The target is a bacterial rRNA methyltransferase, or possibly a single domain of one. Its binding site is a mostly helical surface bordered by loops, and an 89-residue minibinder lies against it with two helices.

Target sequence: MTIMSYYGIGIYSSKTKHNLGTLWRSAFIYGASFIFLINSRYSMQASDTLKSVKHIPLFHYDNFDDFYNNLPYGAQLIGVELSLNAFPIKEFSHPKIAIYLLGSEDNGLSNEIISKCHQTIILPGEKSLNVSVAGSIVMFDRINKFQKEIRNF

Starting binder, the first lead: GKENYDLNSPKEKAELLSDRTMEAFDVMARYLGEGGDENMEELDEQFDLLLKYAKKLAKAKAKGEAPSEETFNKGMAAAARIKEIIAAQ

The two are predicted to dock like this:
Amino acid sequence: MTIMSYYGIGIYSSKTKHNLGTLWRSAFIYGASFIFLINSRYSMQASDTLKSVKHIPLFHYDNFDDFYNNLPYGAQLIGVELSLNAFPIKEFSHPKIAIYLLGSEDNGLSNEIISKCHQTIILPGEKSLNVSVAGSIVMFDRINKFQKEIRNF
Amino acid sequence: GKENYDLNSPKEKAELLSDRTMEAFDVMARYLGEGGDENMEELDEQFDLLLKYAKKLAKAKAKGEAPSEETFNKGMAAAARIKEIIAAQ
């Protein structure tokens, strides 16, 4: 049986000046199929990302509607909340085809964007988390959980 | 998250490393999110090591195997060092 699974991870923000190098390194190491940016201008110029992420594509979307209307067939859009009063991610069951959307460190994801996500992961905390390390938490949780189902014969 | 682990159990060794890895990621994400910026050169180094050994752990689990001795020891060390560096702030 061929198991059809993959995932992408990306950030929504036009105002983030943060370097995405850490996220790209993590995504490459953990086997993401692609990284994407929505409404962001700074990750491509100043980061060591191009040196660190050699073999996974980066997709750029002008706005959320452009991104949303071009979601891969069968993919579930999963919003990652960087806010308070969250359930631990440990209860989350990752879908076979997943697109993880991180909000900016300053503004997170708007309620409108959250309402269009198929599911939402809530990372606990009273303070904002670094976006790139939050992405690493999500990706590690996925590969740690998902592979067990594949390997049990 | 357990109070104890049976280190003679390959499954529980993998679980221990997984739990310590997630703890270190969480601590680092909070530190950086709150604007922490000290010892970044060593923190970046340890984070890269933790990513490396977390990937090896995931590959071993996919095969139904314990992580190698190297993966377990070095992964645990990287996770602990991240927490230690941040706690000293």
């Amino acid at each position: 049986m061929t198991i059809m699974s993959y995932y992408g991870i990306g950030i929504y923000s036009s105002k983030t000046k943060h370097n995405l190098g850490t996220l790209w390194r993590s995504a490459f190491i953990y086997g993401a199929s692609f990284i994407f940016l929505i409404n962001s201008r700074y990750s491509m110029q100043a980061s060591d990302t191009l040196k660190s992420v050699k073999h996974i594509p980066l997709f750029h979307y002008d706005n959320f509607d452009d991104f949303y209307n071009n979601l891969p067939y069968g993919a579930q859009l999963i919003g990652v909340e960087l806010s308070l009063n969250a359930f631990p991610i440990k209860e989350f069951s990752h879908p076979k085809i997943a697109i993880y959307l991180l909000g900016s460190e300053d503004n997170g994801l708007s309620n409108e964007i959250i309402s269009k996500c198929h599911q939402t992961i809530i990372l606990p905390g009273e303070k904002s988390l670094n976006v790139s390390v939050a992405g690493s938490i999500v990706m590690f949780d996925r590969i740690n959980k998902f592979q067990k189902e594949i390997r049990n014969f | 998250g357990k109070e104890n682990y049976d280190l003679n159990s390959p499954k529980e060794k993998a679980e221990l490393l997984s739990d310590r890895t997630m703890e270190a990621f969480d601590v680092m994400a909070r530190y950086l999110g709150e604007g922490g910026d000290e010892n970044m050169e060593e923190l970046d180094e340890q984070f890269d090591l933790l990513l490396k050994y977390a990937k090896k752990l995931a590959k071993a689990k996919a095969k139904g195997e314990a992580p190698s001795e190297e993966t377990f020891n070095k992964g645990m060390a990287a996770a602990a060092r991240i927490k230690e560096i941040i706690a000293a702030q």

All structures and binding effects here are computed, and however plausible they look, none has been measured. Residues belong to the binder unless marked as the target's.

## A54W and A58M

In helix 2, A54 rests against target Y30 and F140, and A58 against target I143. Do A54W and A58M together leave binding intact?

No, they are predicted to impair it severely, and the starting design stays. The variant has no reliable binding pose. Two large side chains may overfill a close-fitting surface, though their effects cannot be separated here.

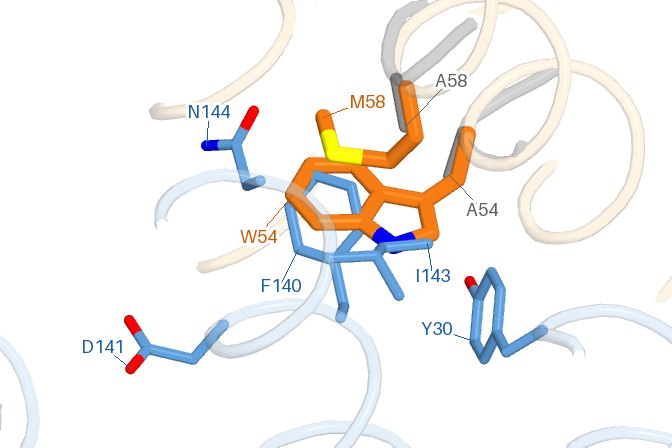
A54W and A58M laid onto the earlier pose, with old side chains gray, new ones orange, and target Y30, F140, D141, I143 and N144 blue. Here and below, any dashes link polar atoms that lie close in one sampled model; a bond that most other predictions lack is treated as absent in the text.

## R30V and K61L

R30 in helix 1 leans on target L129, while K61 in helix 2 hydrogen-bonds to target N144. Tighter or looser binding after R30V and K61L?

Looser, by prediction, so neither is kept. The binder cannot be placed with confidence. Leucine's side chain cannot make the lysine's hydrogen bond, which may matter, but either mutation could be responsible.

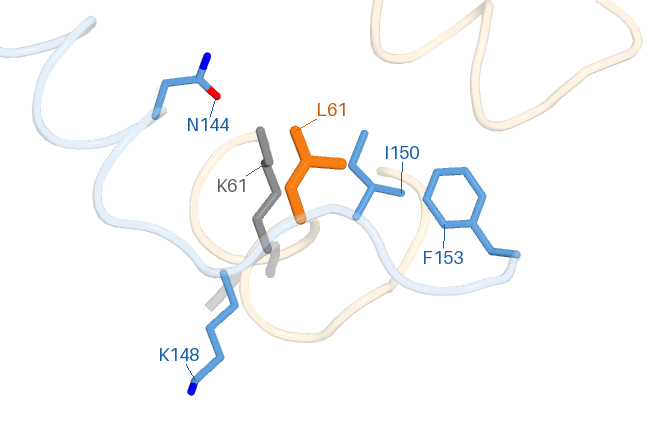
K61L near target N144, K148, I150 and F153.

## D26V

D26 in helix 1 only grazes target I137. Is D26V expected to be affinity-enhancing or affinity-reducing?

It is expected to be strongly enhancing, and this variant becomes the current lead. V26 lightly touches target P124, L129 and I137. With such slight contacts, the gain may come largely from removing a charge from nonpolar surroundings.

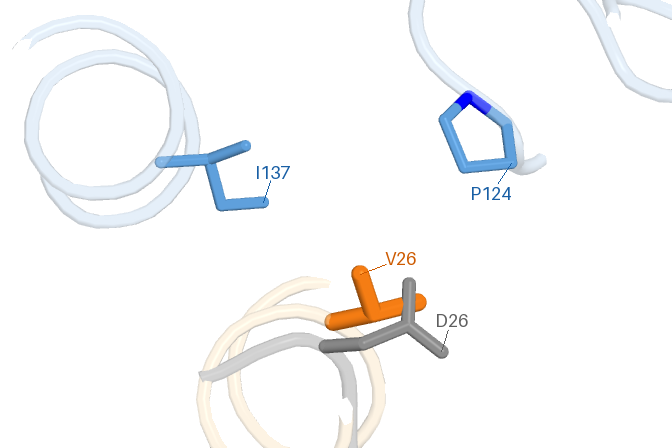
D26V beside target P124 and I137.

## A29I

A29 in helix 1 nestles against target L129 and V133, and its backbone hydrogen-bonds to that of target N130. What's the likely effect of A29I?

Likely a large loss in binding, so alanine stays. I29 additionally reaches target A134 and I137, but the backbone bond disappears and the binder shifts. F47 loses target T22 and S136, and L51 loses target S26. The branched side chain probably wedges the backbones apart.

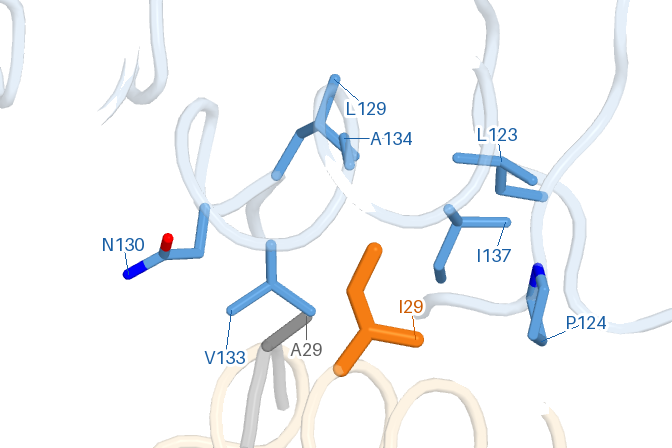
A29I among target L129, N130, V133, A134 and I137.

## A54M

The methyl group of A54 meets target Y30 and F140. Does A54M leave binding intact?

No, predicted binding is badly impaired, and the mutation is dropped. M54 keeps target F140 but loses target Y30, and F47 parts from target T22. Even a flexible side chain of this length seems too big for the space beside the two rings.

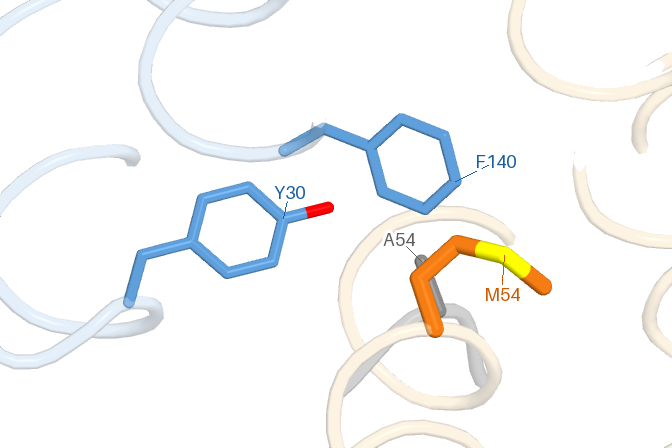
A54M beside target Y30 and F140.

## F47H and K55L

In helix 2, F47 contacts target T22, V133 and S136. K55 lies against target I29 and Y30 and hydrogen-bonds to the former's backbone. Tighter or looser binding after F47H and K55L?

Tighter, as modelled, and both join the current lead. H47 hydrogen-bonds to target S136, which F25 now touches too, while L55 retains only target Y30. Histidine may suit the serine hydroxyl better than a nonpolar ring does, but neither mutation can be credited alone.

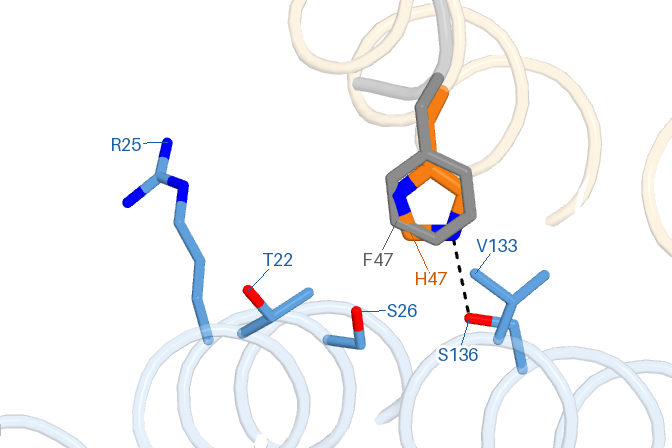
F47H among target T22, R25, S26, V133 and S136.

## R30K

R30 now skims the target loop at G125, E126, S128 and L129. Is R30K expected to raise or reduce affinity?

It is expected to do neither, so arginine stays. K30 forms a salt bridge with target E126, while A54 loses touch with target Y30. Salt bridges often yield little where water competes for the charges, which may apply here.

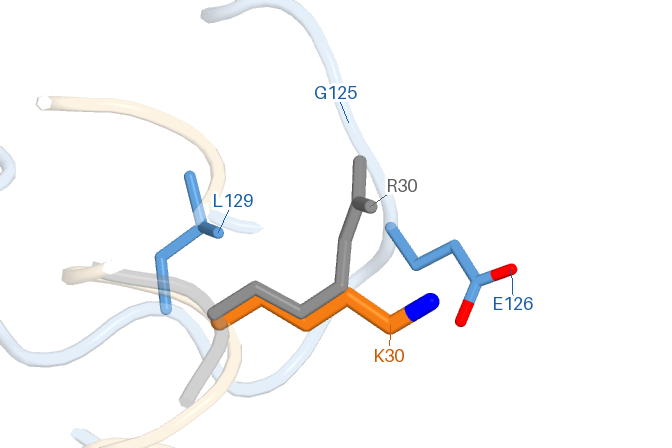
R30K near target G125, E126 and L129.

## M28W

M28 in helix 1 sits against target V133. What's the likely effect of M28W?

Likely a loss in binding, and methionine is retained. W28 still meets target V133, and R30 gains contact with target E126. These contacts do not explain the loss.

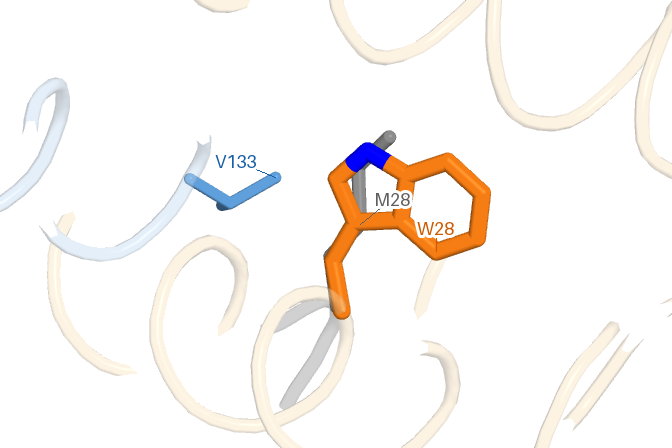
M28W beside target V133.

## K63L

K63 in helix 2 makes no lasting contact with the target. Does K63L leave binding intact?

Yes, predicted binding is essentially untouched, and the current lead stands. L63 also fails to engage the target, which probably explains the indifference, although A54 loses its contact with target Y30.

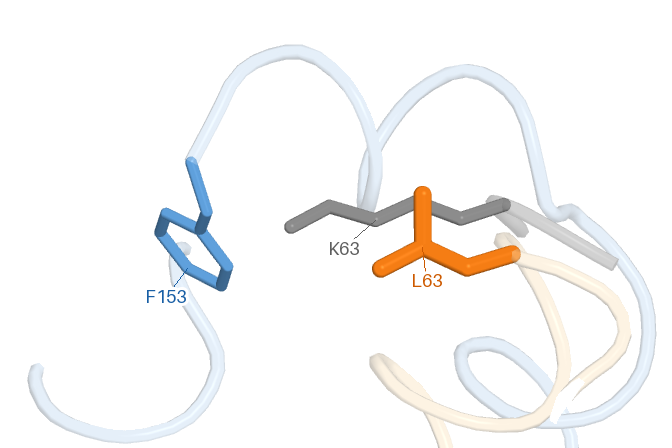
K63L with target F153.

## P10S

P10 in helix 1 lies away from the interface. Tighter or looser binding after P10S?

Neither, really, in the prediction, so proline stays. S10 seems too distant to contribute. Elsewhere, L55 picks up target F153 and A54 lets go of target Y30.

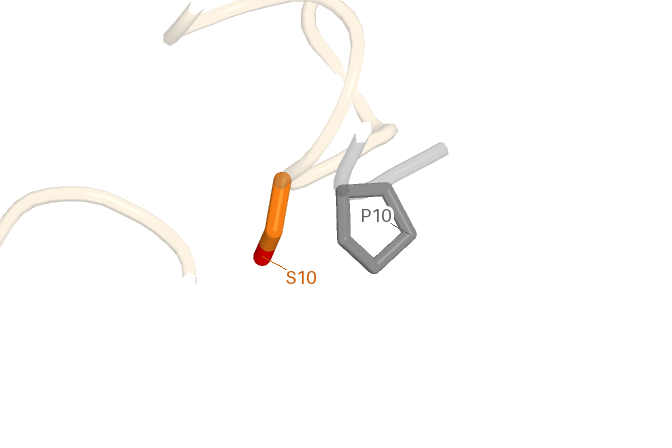
P10S, with no target residue close enough to draw.

## A54L

In the current lead, A54 still touches target Y30 and F140. Is A54L expected to be affinity-enhancing or affinity-reducing?

It is expected to be sharply reducing, and is not kept. L54 contacts only target F140. M40 gains target H18, but S18 loses its hydrogen bond to target N144 and T21 loses target F140. As with methionine and tryptophan, excess bulk is the likely problem, here disturbing the other helix too.

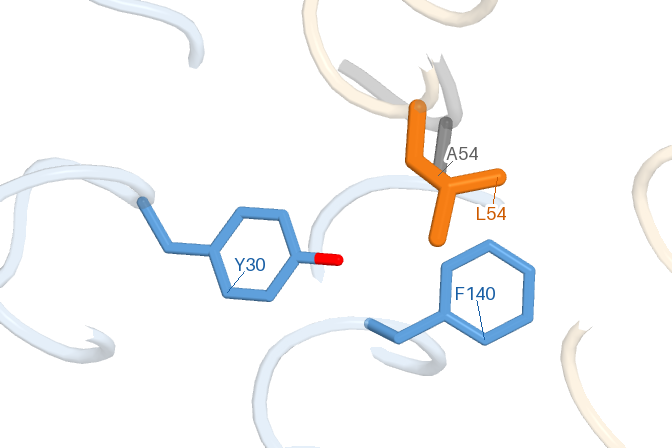
A54L beside target Y30 and F140.

## T21V

T21 in helix 1 rests on target F140. What's the likely effect of T21V?

Likely no real change in binding, so threonine remains. V21 meets the same ring, and F25 adds target V133. Valine has nearly threonine's shape, suggesting that the hydroxyl is dispensable here.

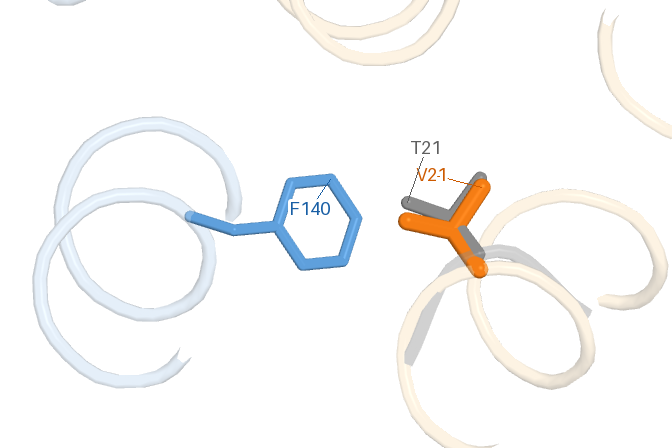
T21V beside target F140.

## V26L

V26 lies against target P124 in the current lead. Does V26L leave binding intact?

Yes, computed binding is about the same, and valine stays. L26 contacts target P124 and I137, and K59 reaches target F153. Nonpolar character seems to matter more than exact size at this position.

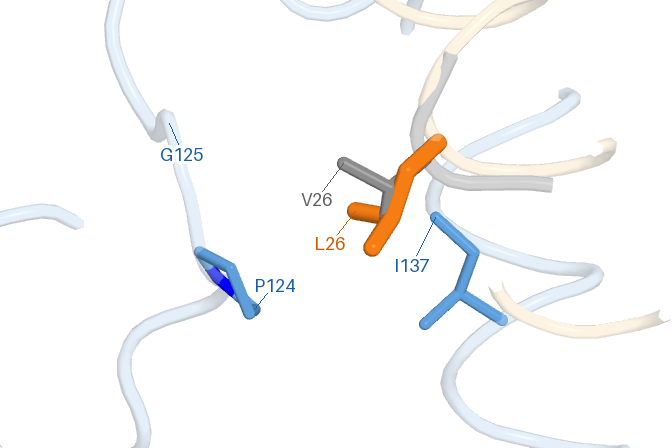
V26L near target P124, G125 and I137.

## A54S

A54 presses against the aromatic rings of target Y30 and F140. Tighter or looser binding after A54S?

Tighter, by prediction, and this variant becomes the current lead. S54 hydrogen-bonds to target Y30 while keeping target F140, and F25 gains target Y30 and V133. Serine is probably small enough to fit where larger residues could not, while giving the tyrosine a polar partner.

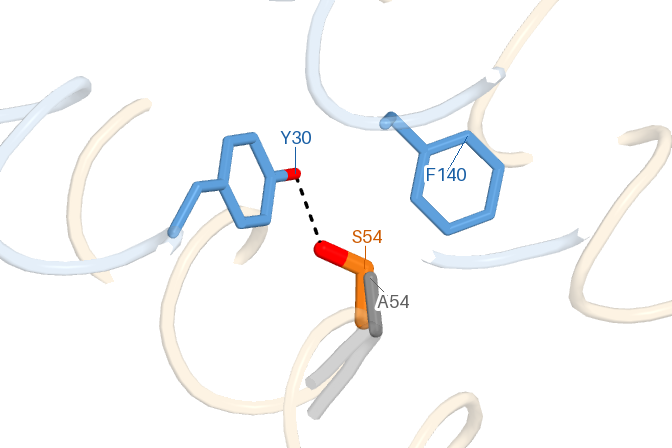
A54S beside target Y30 and F140.

## L32E

L32 in helix 1 touches target N130. Is L32E expected to enhance or reduce affinity?

Neither is expected, so leucine is retained. E32 keeps the same contact, while K59 loses target I150. The neighboring asparagine is polar and may accommodate either side chain.

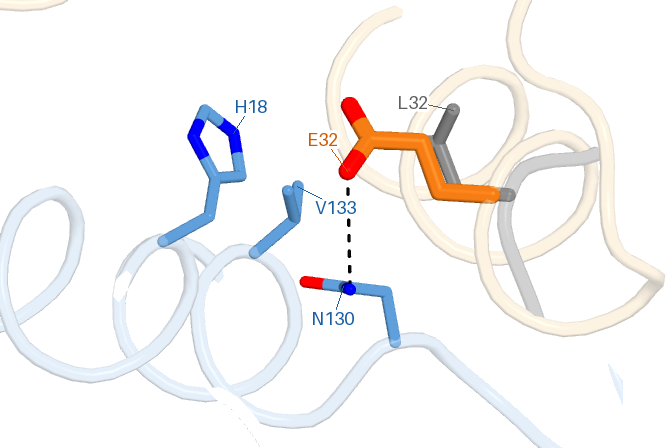
L32E near target H18, N130 and V133.

## L50V

L50 in helix 2 just brushes target Y30. What's the likely effect of L50V?

Likely no real change in binding, and the current lead stands. V50 brushes the same ring, and K59 loses target I150. So marginal a contact probably contributes little with either residue.

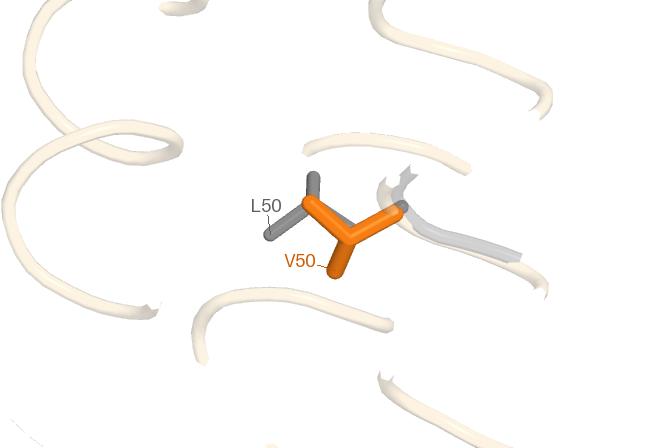
L50V, with no target residue near enough to be shown.

## D44S and L51Y

In helix 2, D44 hydrogen-bonds to target H18, and L51 fits against target S26, I29 and Y30. Do D44S and L51Y leave binding intact?

No, they are predicted to impair it greatly, and both are dropped. S44 has no stable contact. Y51 keeps leucine's partners and adds a hydrogen bond to the backbone of target S26, but F25 loses target Y30 and V133, and V26 loses target I137. Tyrosine may push helix 1 out of place, although its effect is not isolated.

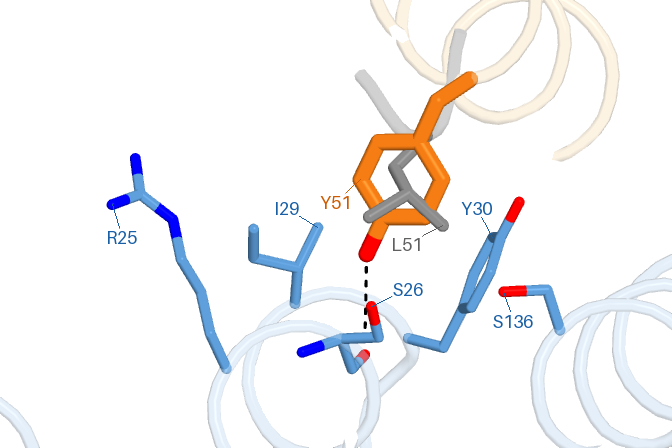
L51Y among target R25, S26, I29, Y30 and S136.

## D44E

D44 forms a hydrogen bond with target H18. Tighter or looser binding after D44E?

Neither, really, as computed, so aspartate stays. E44 gives up that bond and only grazes target T22. The bond therefore seems dispensable, which hints, without proof, that L51Y drove the previous loss.

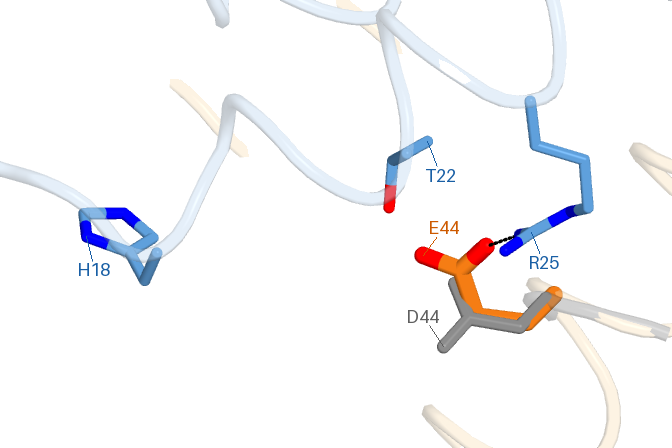
D44E near target H18, T22 and R25.

## What this target wants

The best design carries D26V, F47H, A54S and K55L. It is predicted to bind far better than the start, with a confidently modelled interface.

Its sequence: GKENYDLNSPKEKAELLSDRTMEAFVVMARYLGEGGDENMEELDEQHDLLLKYSLKLAKAKAKGEAPSEETFNKGMAAAARIKEIIAAQ

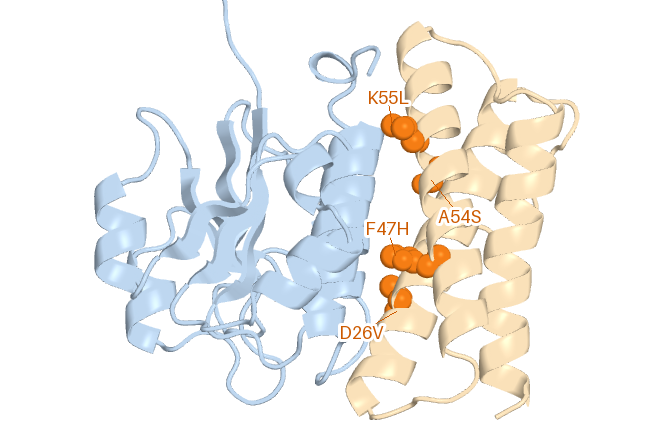
The final complex, with the target pale blue, the binder pale orange, and side chains that differ from the start as orange spheres.

Along helix 1, the predictions favor a largely nonpolar face. T21, M22 and F25 gather around target F140, with F25 also spanning target Y30, V133, S136 and I137. Position 26, near target P124 and I137, does better with valine or leucine than with aspartate. Alanine is favored at 29, where the backbone bonds to target N130, and methionine over tryptophan at 28.

Along helix 2, they favor a small residue at 54, best of all those tried a serine bonded to target Y30. Leucine at 51 covers target S26, I29 and Y30. Histidine at 47, bonded to target S136, and leucine at 55 are supported only as a pair. D48 forms a salt bridge with target R25, and K61 joins S18 of helix 1 in bonding to target N144, though none of these three is mutated alone.

Above all, the predictions argue against bulk at 29 and 54, and more tentatively at 51, where larger side chains come with lost contacts elsewhere. The single mutations at 10, 21, 30, 32, 44, 50 and 63 make little difference to predicted binding.